Engineer: The target is thioredoxin from Rudanella: MHPGNSEIQPIRVPAKSTVLLIFMPPDRTDWQRSHLTDWAEAIKQRSAGALRVLKVEQANHPEVVQSFDIRQFPTLVLVQQGTERWRQEGPPNEITMALLDRQLTQ
The starting antibody Fv is: VH: EVQLVQSGAEVKKPGESLRISCKGSGYSSPHYYISWVRQMPGKGLEWMGRIFLDDSVTNYSPSFQGHVTLSADKSISTAYLQWSSLKASDTAIYYCARRPGRTLADFGSWGQGTLVTVSS VL: DIQMTQSPSSLSASVGDRVTITCRASQSISFLLNWYQQKPGKAPKLLIYAANYLHSGVPSRFSGRLSGTDFTLTISSLQPEDFATYYCQQGFSAPRTFGQGTKVEIK

Predicted starting complex, target first:
Amino acid sequence: MHPGNSEIQPIRVPAKSTVLLIFMPPDRTDWQRSHLTDWAEAIKQRSAGALRVLKVEQANHPEVVQSFDIRQFPTLVLVQQGTERWRQEGPPNEITMALLDRQLTQ
Amino acid sequence: EVQLVQSGAEVKKPGESLRISCKGSGYSSPHYYISWVRQMPGKGLEWMGRIFLDDSVTNYSPSFQGHVTLSADKSISTAYLQWSSLKASDTAIYYCARRPGRTLADFGSWGQGTLVTVSS
Amino acid sequence: DIQMTQSPSSLSASVGDRVTITCRASQSISFLLNWYQQKPGKAPKLLIYAANYLHSGVPSRFSGRLSGTDFTLTISSLQPEDFATYYCQQGFSAPRTFGQGTKVEIK
């Protein structure tokens, strides 16, 4: 509710819940997996709690992979208020964090 | 609007076979899962398993593995739940449910339920 | 299998009351928790998914929160149509599992 005095502002549940889905390469030996894990931690910390991050394994969640029509791995999908707002096929690159920052500021 | 319409109520005796159906409408393709959920009289909800309509690949809850069979006919957008030999303990309402596309929700659409009564 | 424990099993409340229902997962399910409403003789209806996303058409008096493995459903001002049974359900792993339900009754 309250933009106002910064020292008194309560912790609140965001009005718009934002989730980043990272569809992991299914091959466990894929070199991109460790990079994606590190990148996921970096974006999560950079977002200071504004972004919930879920690494999606096809073996554990084939229904999610299919429902989002994922055809390339990795793929990044941003979901806001339950709706897909953005996706990027392929690994995160130099501009990906800037693109996500823009989506998070609405 | 996405709709799931189930077959009508059934009254059966122990040992009889039964197949109930769940027909989807408002979909453009068979690329979705149908789950089946049991609700015994006065009890909560139990996930039984699911089937991918396009290729009929199934996943069963361990509690139902070997007890029921899931199948599908994608040409008519229909999923089936089948027993080869009903028991009195199979008396329940059976729901089908569908995962919406491009969301994190599991069961956004539900059939109306099929009451199966198994008694002598 | 991930167990989902709801509390309370039932409660009595009046129109206008604030109602809170809790659900605890036996292990981490991230934020993949759904809430359903079921009225007698009717199929369940999805209310909330991913812990706090309102499903299309759900009134804003419904809200969800999470902290670790604890999840809450809140109805800010109970309406006559809200008297029903509510279920949580984890969407994190197979088999999918539901809480045992919470019946909200007229006081």
């Amino acid at each position: 509710m309250h933009p106002g005095n910064s020292e008194i502002q309560p912790i609140r549940v965001p009005a718009k819940s934002t989730v980043l889905l990272i569809f992991m390469p299914p091959d466990r030996t894929d070199w991109q997996r460790s990079h994606l894990t590190d990148w996921a931690e970096a974006i999560k910390q950079r977002s200071a709690g504004a972004l919930r991050v879920l690494k999606v394994e096809q073996a554990n969640h084939p229904e999610v992979v299919q429902s989002f029509d994922i055809r390339q791995f990795p793929t990044l999908v941003l979901v806001q208020q339950g709706t897909e707002r953005w996706r990027q096929e392929g690994p995160p690159n130099e501009i990906t964090m800037a693109l996500l920052d823009r989506q998070l500021t609405q | 609007e996405v709709q799931l319409v189930q077959s009508g109520a059934e009254v059966k005796k122990p040992g009889e076979s039964l197949r109930i159906s769940c027909k989807g409408s408002g979909y453009s393709s068979p690329h979705y899962y149908i789950s089946w959920v049991r609700q015994m009289p006065g009890k909560g909800l139990e996930w039984m398993g699911r089937i991918f309509l396009d290729d009929s690949v199934t996943n069963y809850s361990p509690s139902f593995q070997g007890h029921v069979t899931l199948s599908a006919d994608k040409s008519i957008s229909t999923a089936y739940l089948q027993w080869s030999s009903l028991k009195a303990s199979d008396t329940a309402i059976y729901y089908c449910a569908r995962r919406p596309g491009r969301t994190l929700a599991d069961f956004g659409s539900w059939g109306q339920g099929t009451l199966v009564t198994v008694s002598s | 299998d991930i167990q989902m424990t709801q509390s309370p099993s039932s409660l009595s409340a009046s129109v206008g009351d604030r109602v809170t229902i809790t659900c605890r997962a036996s292990q981490s399910i991230s934020f993949l928790l759904n809430w359903y409403q079921q009225k007698p003789g009717k199929a369940p209806k999805l209310l909330i998914y991913a812990a706090n996303y309102l499903h299309s058409g759900v009134p804003s008096r419904f809200s969800g929160r999470l902290s670790g493995t604890d999840f809450t459903l809140t109805i800010s001002s109970l309406q006559p149509e809200d008297f029903a049974t509510y279920y949580c359900q984890q969407g994190f792993s197979a088999p999918r599992t539901f809480g045992q339900g919470t019946k909200v009754e007229i006081k």

Analyst: Every structure and change in binding here is a prediction, not a measurement.

Engineer: Numbering each chain sequentially, with H: for heavy, L: for light and no prefix for the target, are H:arginine 99 to tryptophan and L:tyrosine 53 to phenylalanine likely to hurt binding?

Analyst: Yes, they are predicted to hurt, so the starting design remains the parent. H:Arg99 hydrogen-bonds to Ser67, and L:Tyr53 to the Ser17 backbone. Losing those polar groups may matter, but the mutant has no reliable pose to confirm it.

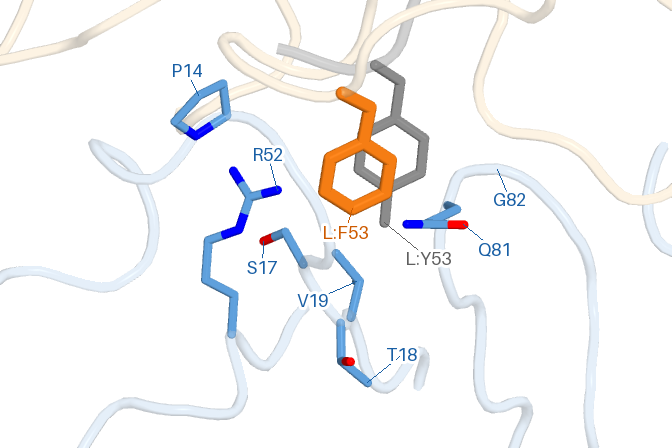
L:tyrosine 53 to phenylalanine near Ser17 and Val19, with the old side chain gray, the new one orange and target residues blue. Here and below, any dashes link polar atoms that lie close in one sampled model; the discussion ignores those that don't recur across predictions.

Engineer: Would you keep or drop L:tyrosine 49 to arginine?

Analyst: Drop it; modelled binding suffers. This framework tyrosine rests against Gly82 and hydrogen-bonds to its backbone. Arginine's placement is uncertain, but a flexible, charged chain may substitute poorly for the ring.

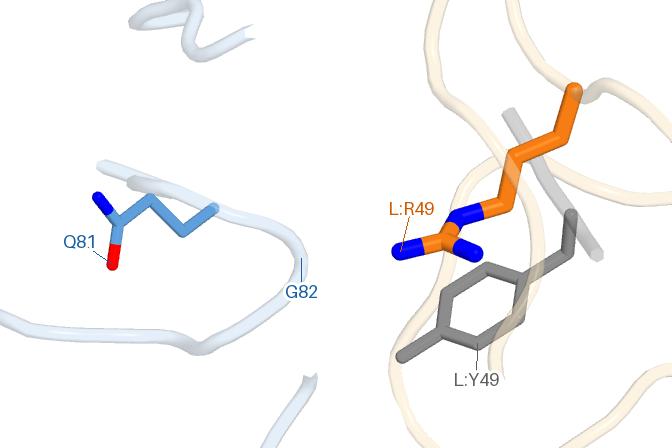
L:tyrosine 49 to arginine beside Gln81 and Gly82.

Engineer: Is H:arginine 50 to leucine with H:arginine 102 to lysine better, worse or the same?

Analyst: Worse, by prediction. H:Arg50 forms a salt bridge with Glu63, and H:Arg102 with Asp69 and Glu84. Leucine removes a charge, and lysine may span two acids less well, though no dependable structure emerges.

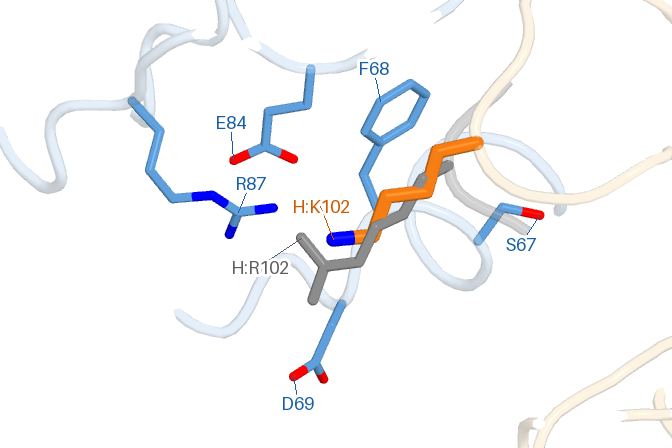
H:arginine 102 to lysine near Phe68, Asp69 and Glu84.

Engineer: What does H:glycine 101 to lysine do to affinity?

Analyst: It raises predicted affinity greatly, making this the parent. Glycine only grazes Ser67; lysine lies against it and pairs with Asp69, plausibly suiting this acidic patch. The pose also shifts: H:Arg102 gains a backbone hydrogen bond and packing with Glu84, while H:Tyr33 and H:Phe52 lose their packing on Gln66.

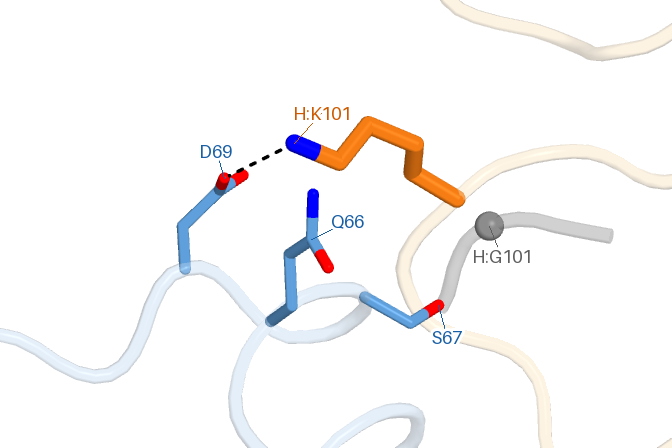
H:glycine 101 to lysine near Gln66, Ser67 and Asp69.

Engineer: Is H:lysine 101 to glycine with L:asparagine 52 to glycine an upgrade?

Analyst: No, it is a large predicted downgrade, with no trustworthy pose. It removes the side chains that bridge to Asp69 and hydrogen-bond to Arg52. The previous mutant suggests that losing lysine accounts for much of this.

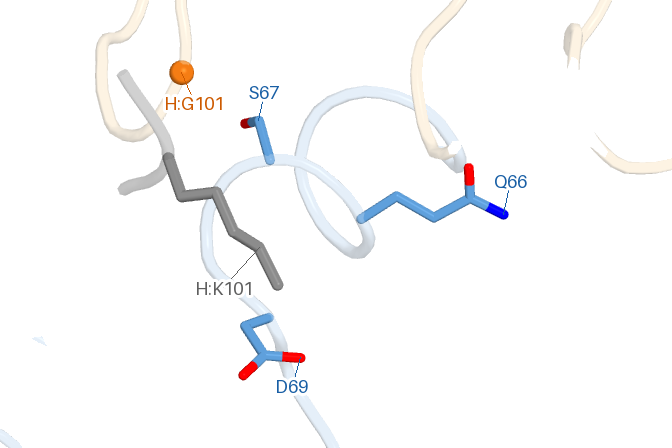
H:lysine 101 to glycine near Ser67 and Asp69.

Engineer: Are H:threonine 103 to isoleucine and H:leucine 104 to proline likely to hurt?

Analyst: Yes, badly, according to the prediction. Both parent residues hydrogen-bond to the Gly82 backbone, and H:Leu104 nestles against Leu21, Phe68 and Val79. The new pose is unresolved, but isoleucine lacks a hydroxyl and proline a backbone NH, so both bonds could be lost.

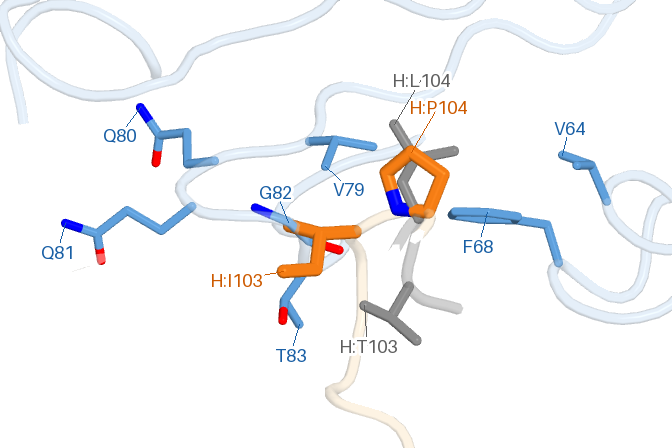
H:threonine 103 to isoleucine and H:leucine 104 to proline, laid onto the parent's pose near Phe68, Val79 and Gly82.

Engineer: Keep or drop H:lysine 101 to phenylalanine with L:tyrosine 53 to arginine?

Analyst: Drop it; computed binding falls sharply. Phenylalanine cannot form the Asp69 salt bridge, and arginine brings positive charge where tyrosine lies against Val19 and Arg52. Either could hurt, and the mutant cannot be placed with confidence.

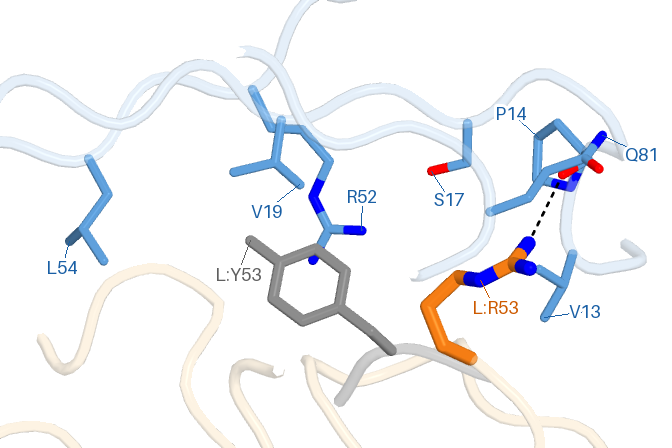
L:tyrosine 53 to arginine near Val19 and Arg52.

Engineer: How does L:phenylalanine 31 to tryptophan with L:tyrosine 53 to isoleucine compare with the parent?

Analyst: Better in predicted binding, so both swaps carry forward. L:Trp31 still meets Leu54 and His61, and L:Ile53 still meets Val19 and Arg52, while some contacts elsewhere disappear. A snugger hydrophobic fit is possible, but the contacts don't explain the gain.

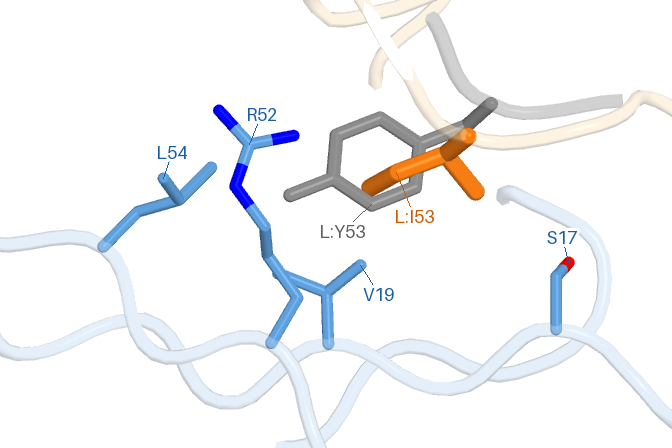
L:tyrosine 53 to isoleucine near Val19, Arg52 and Leu54.

Engineer: What do H:threonine 103 to aspartate and L:arginine 96 to serine do to affinity?

Analyst: They reduce expected affinity. Aspartate gains a hydrogen bond to Thr83, which threonine only brushes, but serine gives up the Glu63 salt bridge, and H:Leu104 loses Phe68 and Val79. Those losses probably outweigh the new bond.

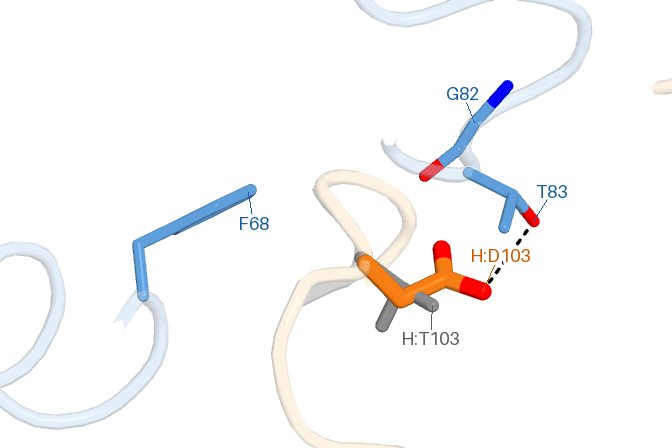
H:threonine 103 to aspartate near Phe68, Gly82 and Thr83.

Engineer: Is L:tyrosine 49 to asparagine with L:asparagine 52 to tyrosine an upgrade?

Analyst: No, it is a predicted sideways move, and the parent stays. L:Asn49 loses the hydrogen bonds to Ser17 and Gly82. L:Tyr52 drops the hydrogen bond to Arg52 but lies against both Arg52 and Leu54, so added packing may compensate.

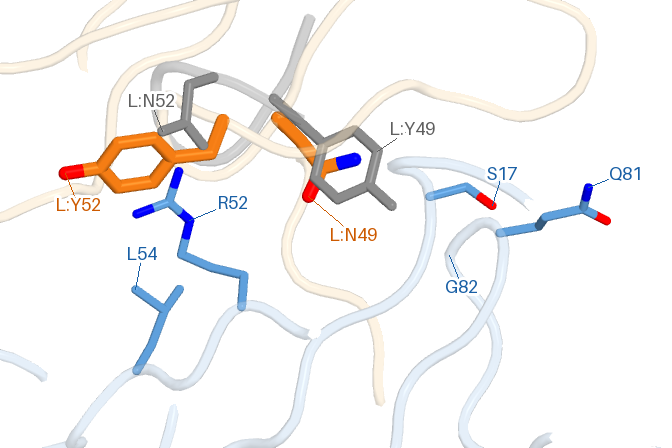
L:tyrosine 49 to asparagine and L:asparagine 52 to tyrosine near Ser17, Arg52, Leu54 and Gly82.

Engineer: Are L:tyrosine 49 to phenylalanine and L:serine 56 to phenylalanine likely to hurt?

Analyst: No, modelled binding stays about level, and neither is adopted. L:Phe49 still covers Gly82 without tyrosine's hydrogen bonds, while L:Phe56 makes fuller contact with Gln81. Either the hydroxyl matters little or the new packing offsets its loss.

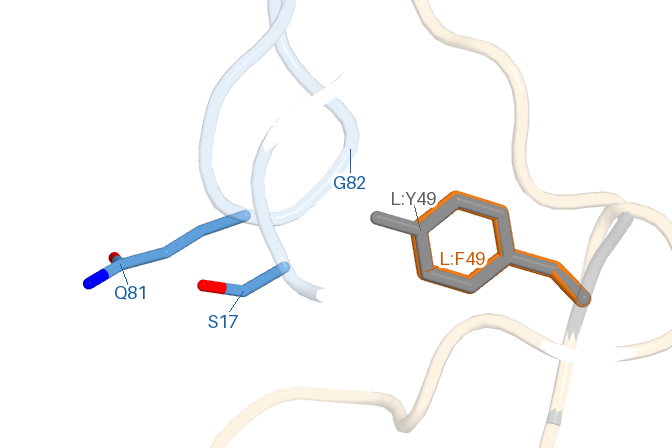
L:tyrosine 49 to phenylalanine near Ser17, Gln81 and Gly82.

Engineer: Would you keep H:threonine 103 to phenylalanine with L:tryptophan 31 to glutamate?

Analyst: Drop it; predicted binding suffers heavily. H:Phe103 settles against Gly82 and Thr83, and L:Glu31 gains a salt bridge to Arg52. However, tryptophan's His61 contact goes, and L:Ile53 leaves Arg52. Charge beside hydrophobic Leu54 or bulk at H:103 may be costly, but the contacts don't account for so large a fall.

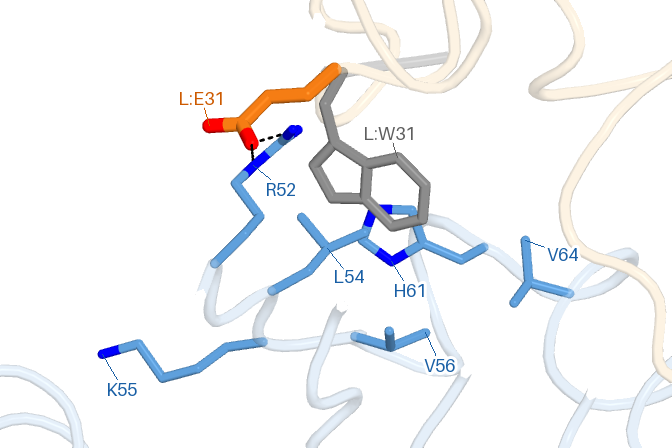
L:tryptophan 31 to glutamate near Arg52, Leu54 and His61.

Engineer: Is H:proline 100 to asparagine with L:serine 56 to threonine better, worse or the same?

Analyst: About the same by prediction, so the parent stands. Both original residues hardly reach the target. In a shifted pose, the H:Asn100 backbone bonds to Ser67, and H:Tyr33 and H:Phe52 regain packing, perhaps balancing the loss of both Asp69 salt bridges.

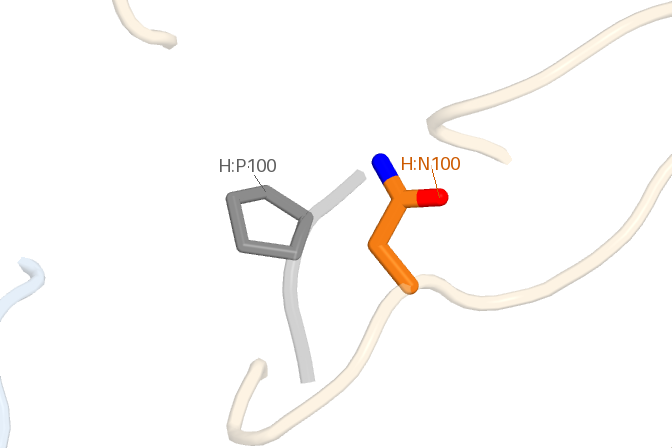
H:proline 100 to asparagine, with no target residue close enough to draw.

Engineer: What do H:threonine 103 to serine and H:alanine 105 to isoleucine do to affinity?

Analyst: They raise computed affinity, and this becomes the parent. Serine hydrogen-bonds to the Gly82 backbone, which threonine only skims, and isoleucine reaches Gly82 where alanine has no stable contact. The L:Ala94 backbone also bonds to Glu63. The heavy-chain loop seems to fit more closely, though neither swap can take sole credit.

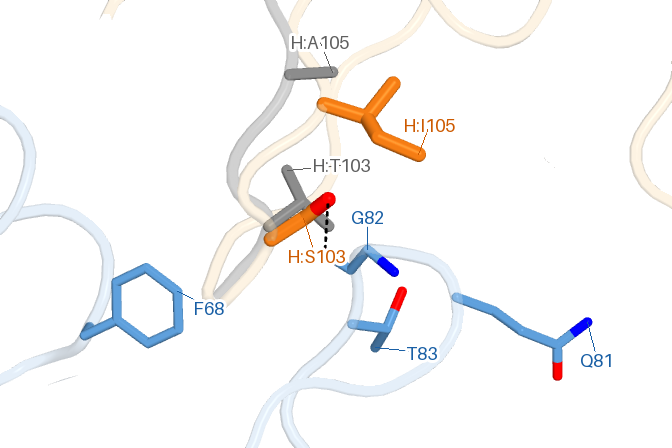
H:threonine 103 to serine and H:alanine 105 to isoleucine near Gln81, Gly82 and Thr83.

Engineer: Is H:leucine 104 to valine an upgrade?

Analyst: No, it is a predicted downgrade. Valine retains Leu21, Phe68 and the backbone bond with Gly82, but loses Val19 and Val79. It is probably too short to fill this hydrophobic patch.

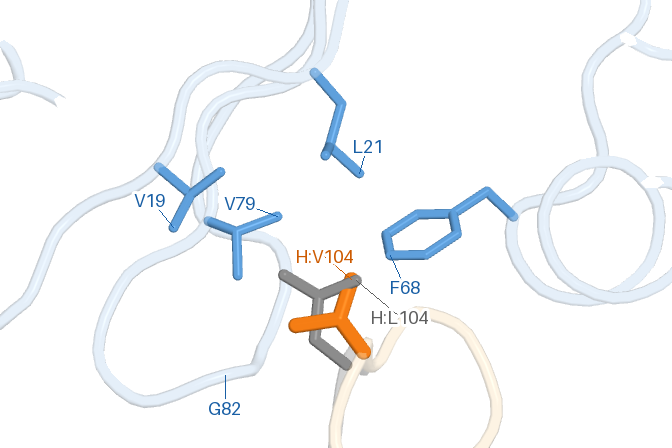
H:leucine 104 to valine among Val19, Leu21, Phe68 and Val79.

Engineer: Are H:lysine 101 to threonine and H:arginine 102 to tyrosine likely to hurt?

Analyst: Yes, expected binding is far weaker. Tyrosine preserves the backbone bonds with Ser67 and Glu84, but threonine scarcely reaches Ser67, and the salt bridges to Asp69 and Glu84 vanish. That suggests these acids need a positive partner.

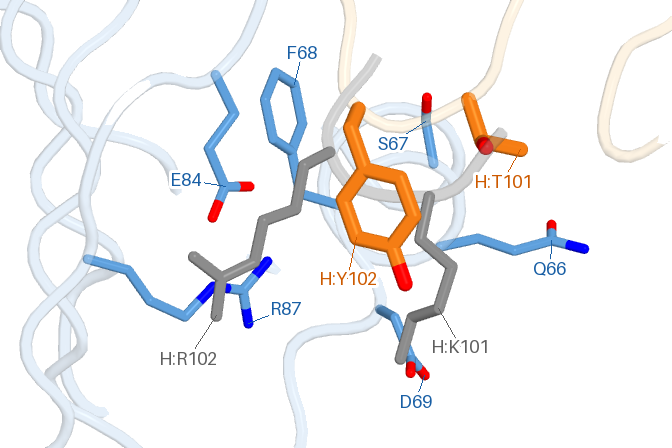
H:lysine 101 to threonine and H:arginine 102 to tyrosine near Ser67, Asp69 and Glu84.

Engineer: Keep or drop H:arginine 99 to asparagine?

Analyst: Either way; predicted binding hardly shifts, so the parent stays. Arginine now only grazes Ser67, and asparagine makes no lasting contact, so there is apparently little to lose.

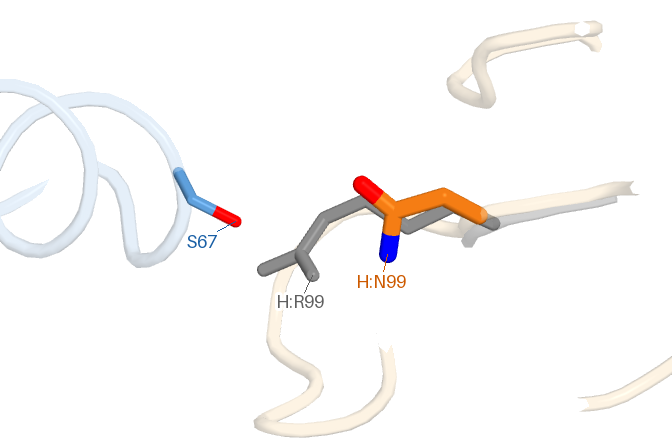
H:arginine 99 to asparagine near Ser67.

Engineer: Which design is best overall?

Analyst: The one carrying H:Lys101, H:Ser103, H:Ile105, L:Trp31 and L:Ile53, which has a confidently modelled interface and far better predicted binding than the start: VH: EVQLVQSGAEVKKPGESLRISCKGSGYSSPHYYISWVRQMPGKGLEWMGRIFLDDSVTNYSPSFQGHVTLSADKSISTAYLQWSSLKASDTAIYYCARRPKRSLIDFGSWGQGTLVTVSS VL: DIQMTQSPSSLSASVGDRVTITCRASQSISWLLNWYQQKPGKAPKLLIYAANILHSGVPSRFSGRLSGTDFTLTISSLQPEDFATYYCQQGFSAPRTFGQGTKVEIK

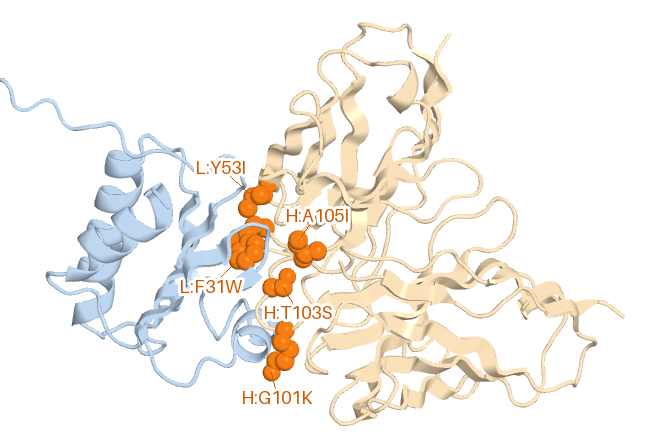
The final complex, with the target pale blue, the binder pale orange and side chains that differ from the start as orange spheres.

Engineer: What does this target want from a binder?

Analyst: The predictions favor positive side chains facing its acids: H:Lys101 and H:Arg102 at Asp69 and Glu84, and probably H:Arg50 and L:Arg96 at Glu63. They also favor leucine's reach at H:104, across Val19, Leu21, Phe68 and Val79. With support only as pairs, small, polar H:Ser103 and hydrophobic H:Ile105 suit Gly82, while L:Trp31 and L:Ile53 suit the surface around Leu54 and Val19.

They argue against removing those positive charges, shortening H:Leu104 or putting arginine at L:49. Paired swaps also caution against proline at H:104 and charge at L:31 or L:53. An extra salt bridge or hydrogen bond is no assurance of a predicted gain when hydrophobic packing is lost.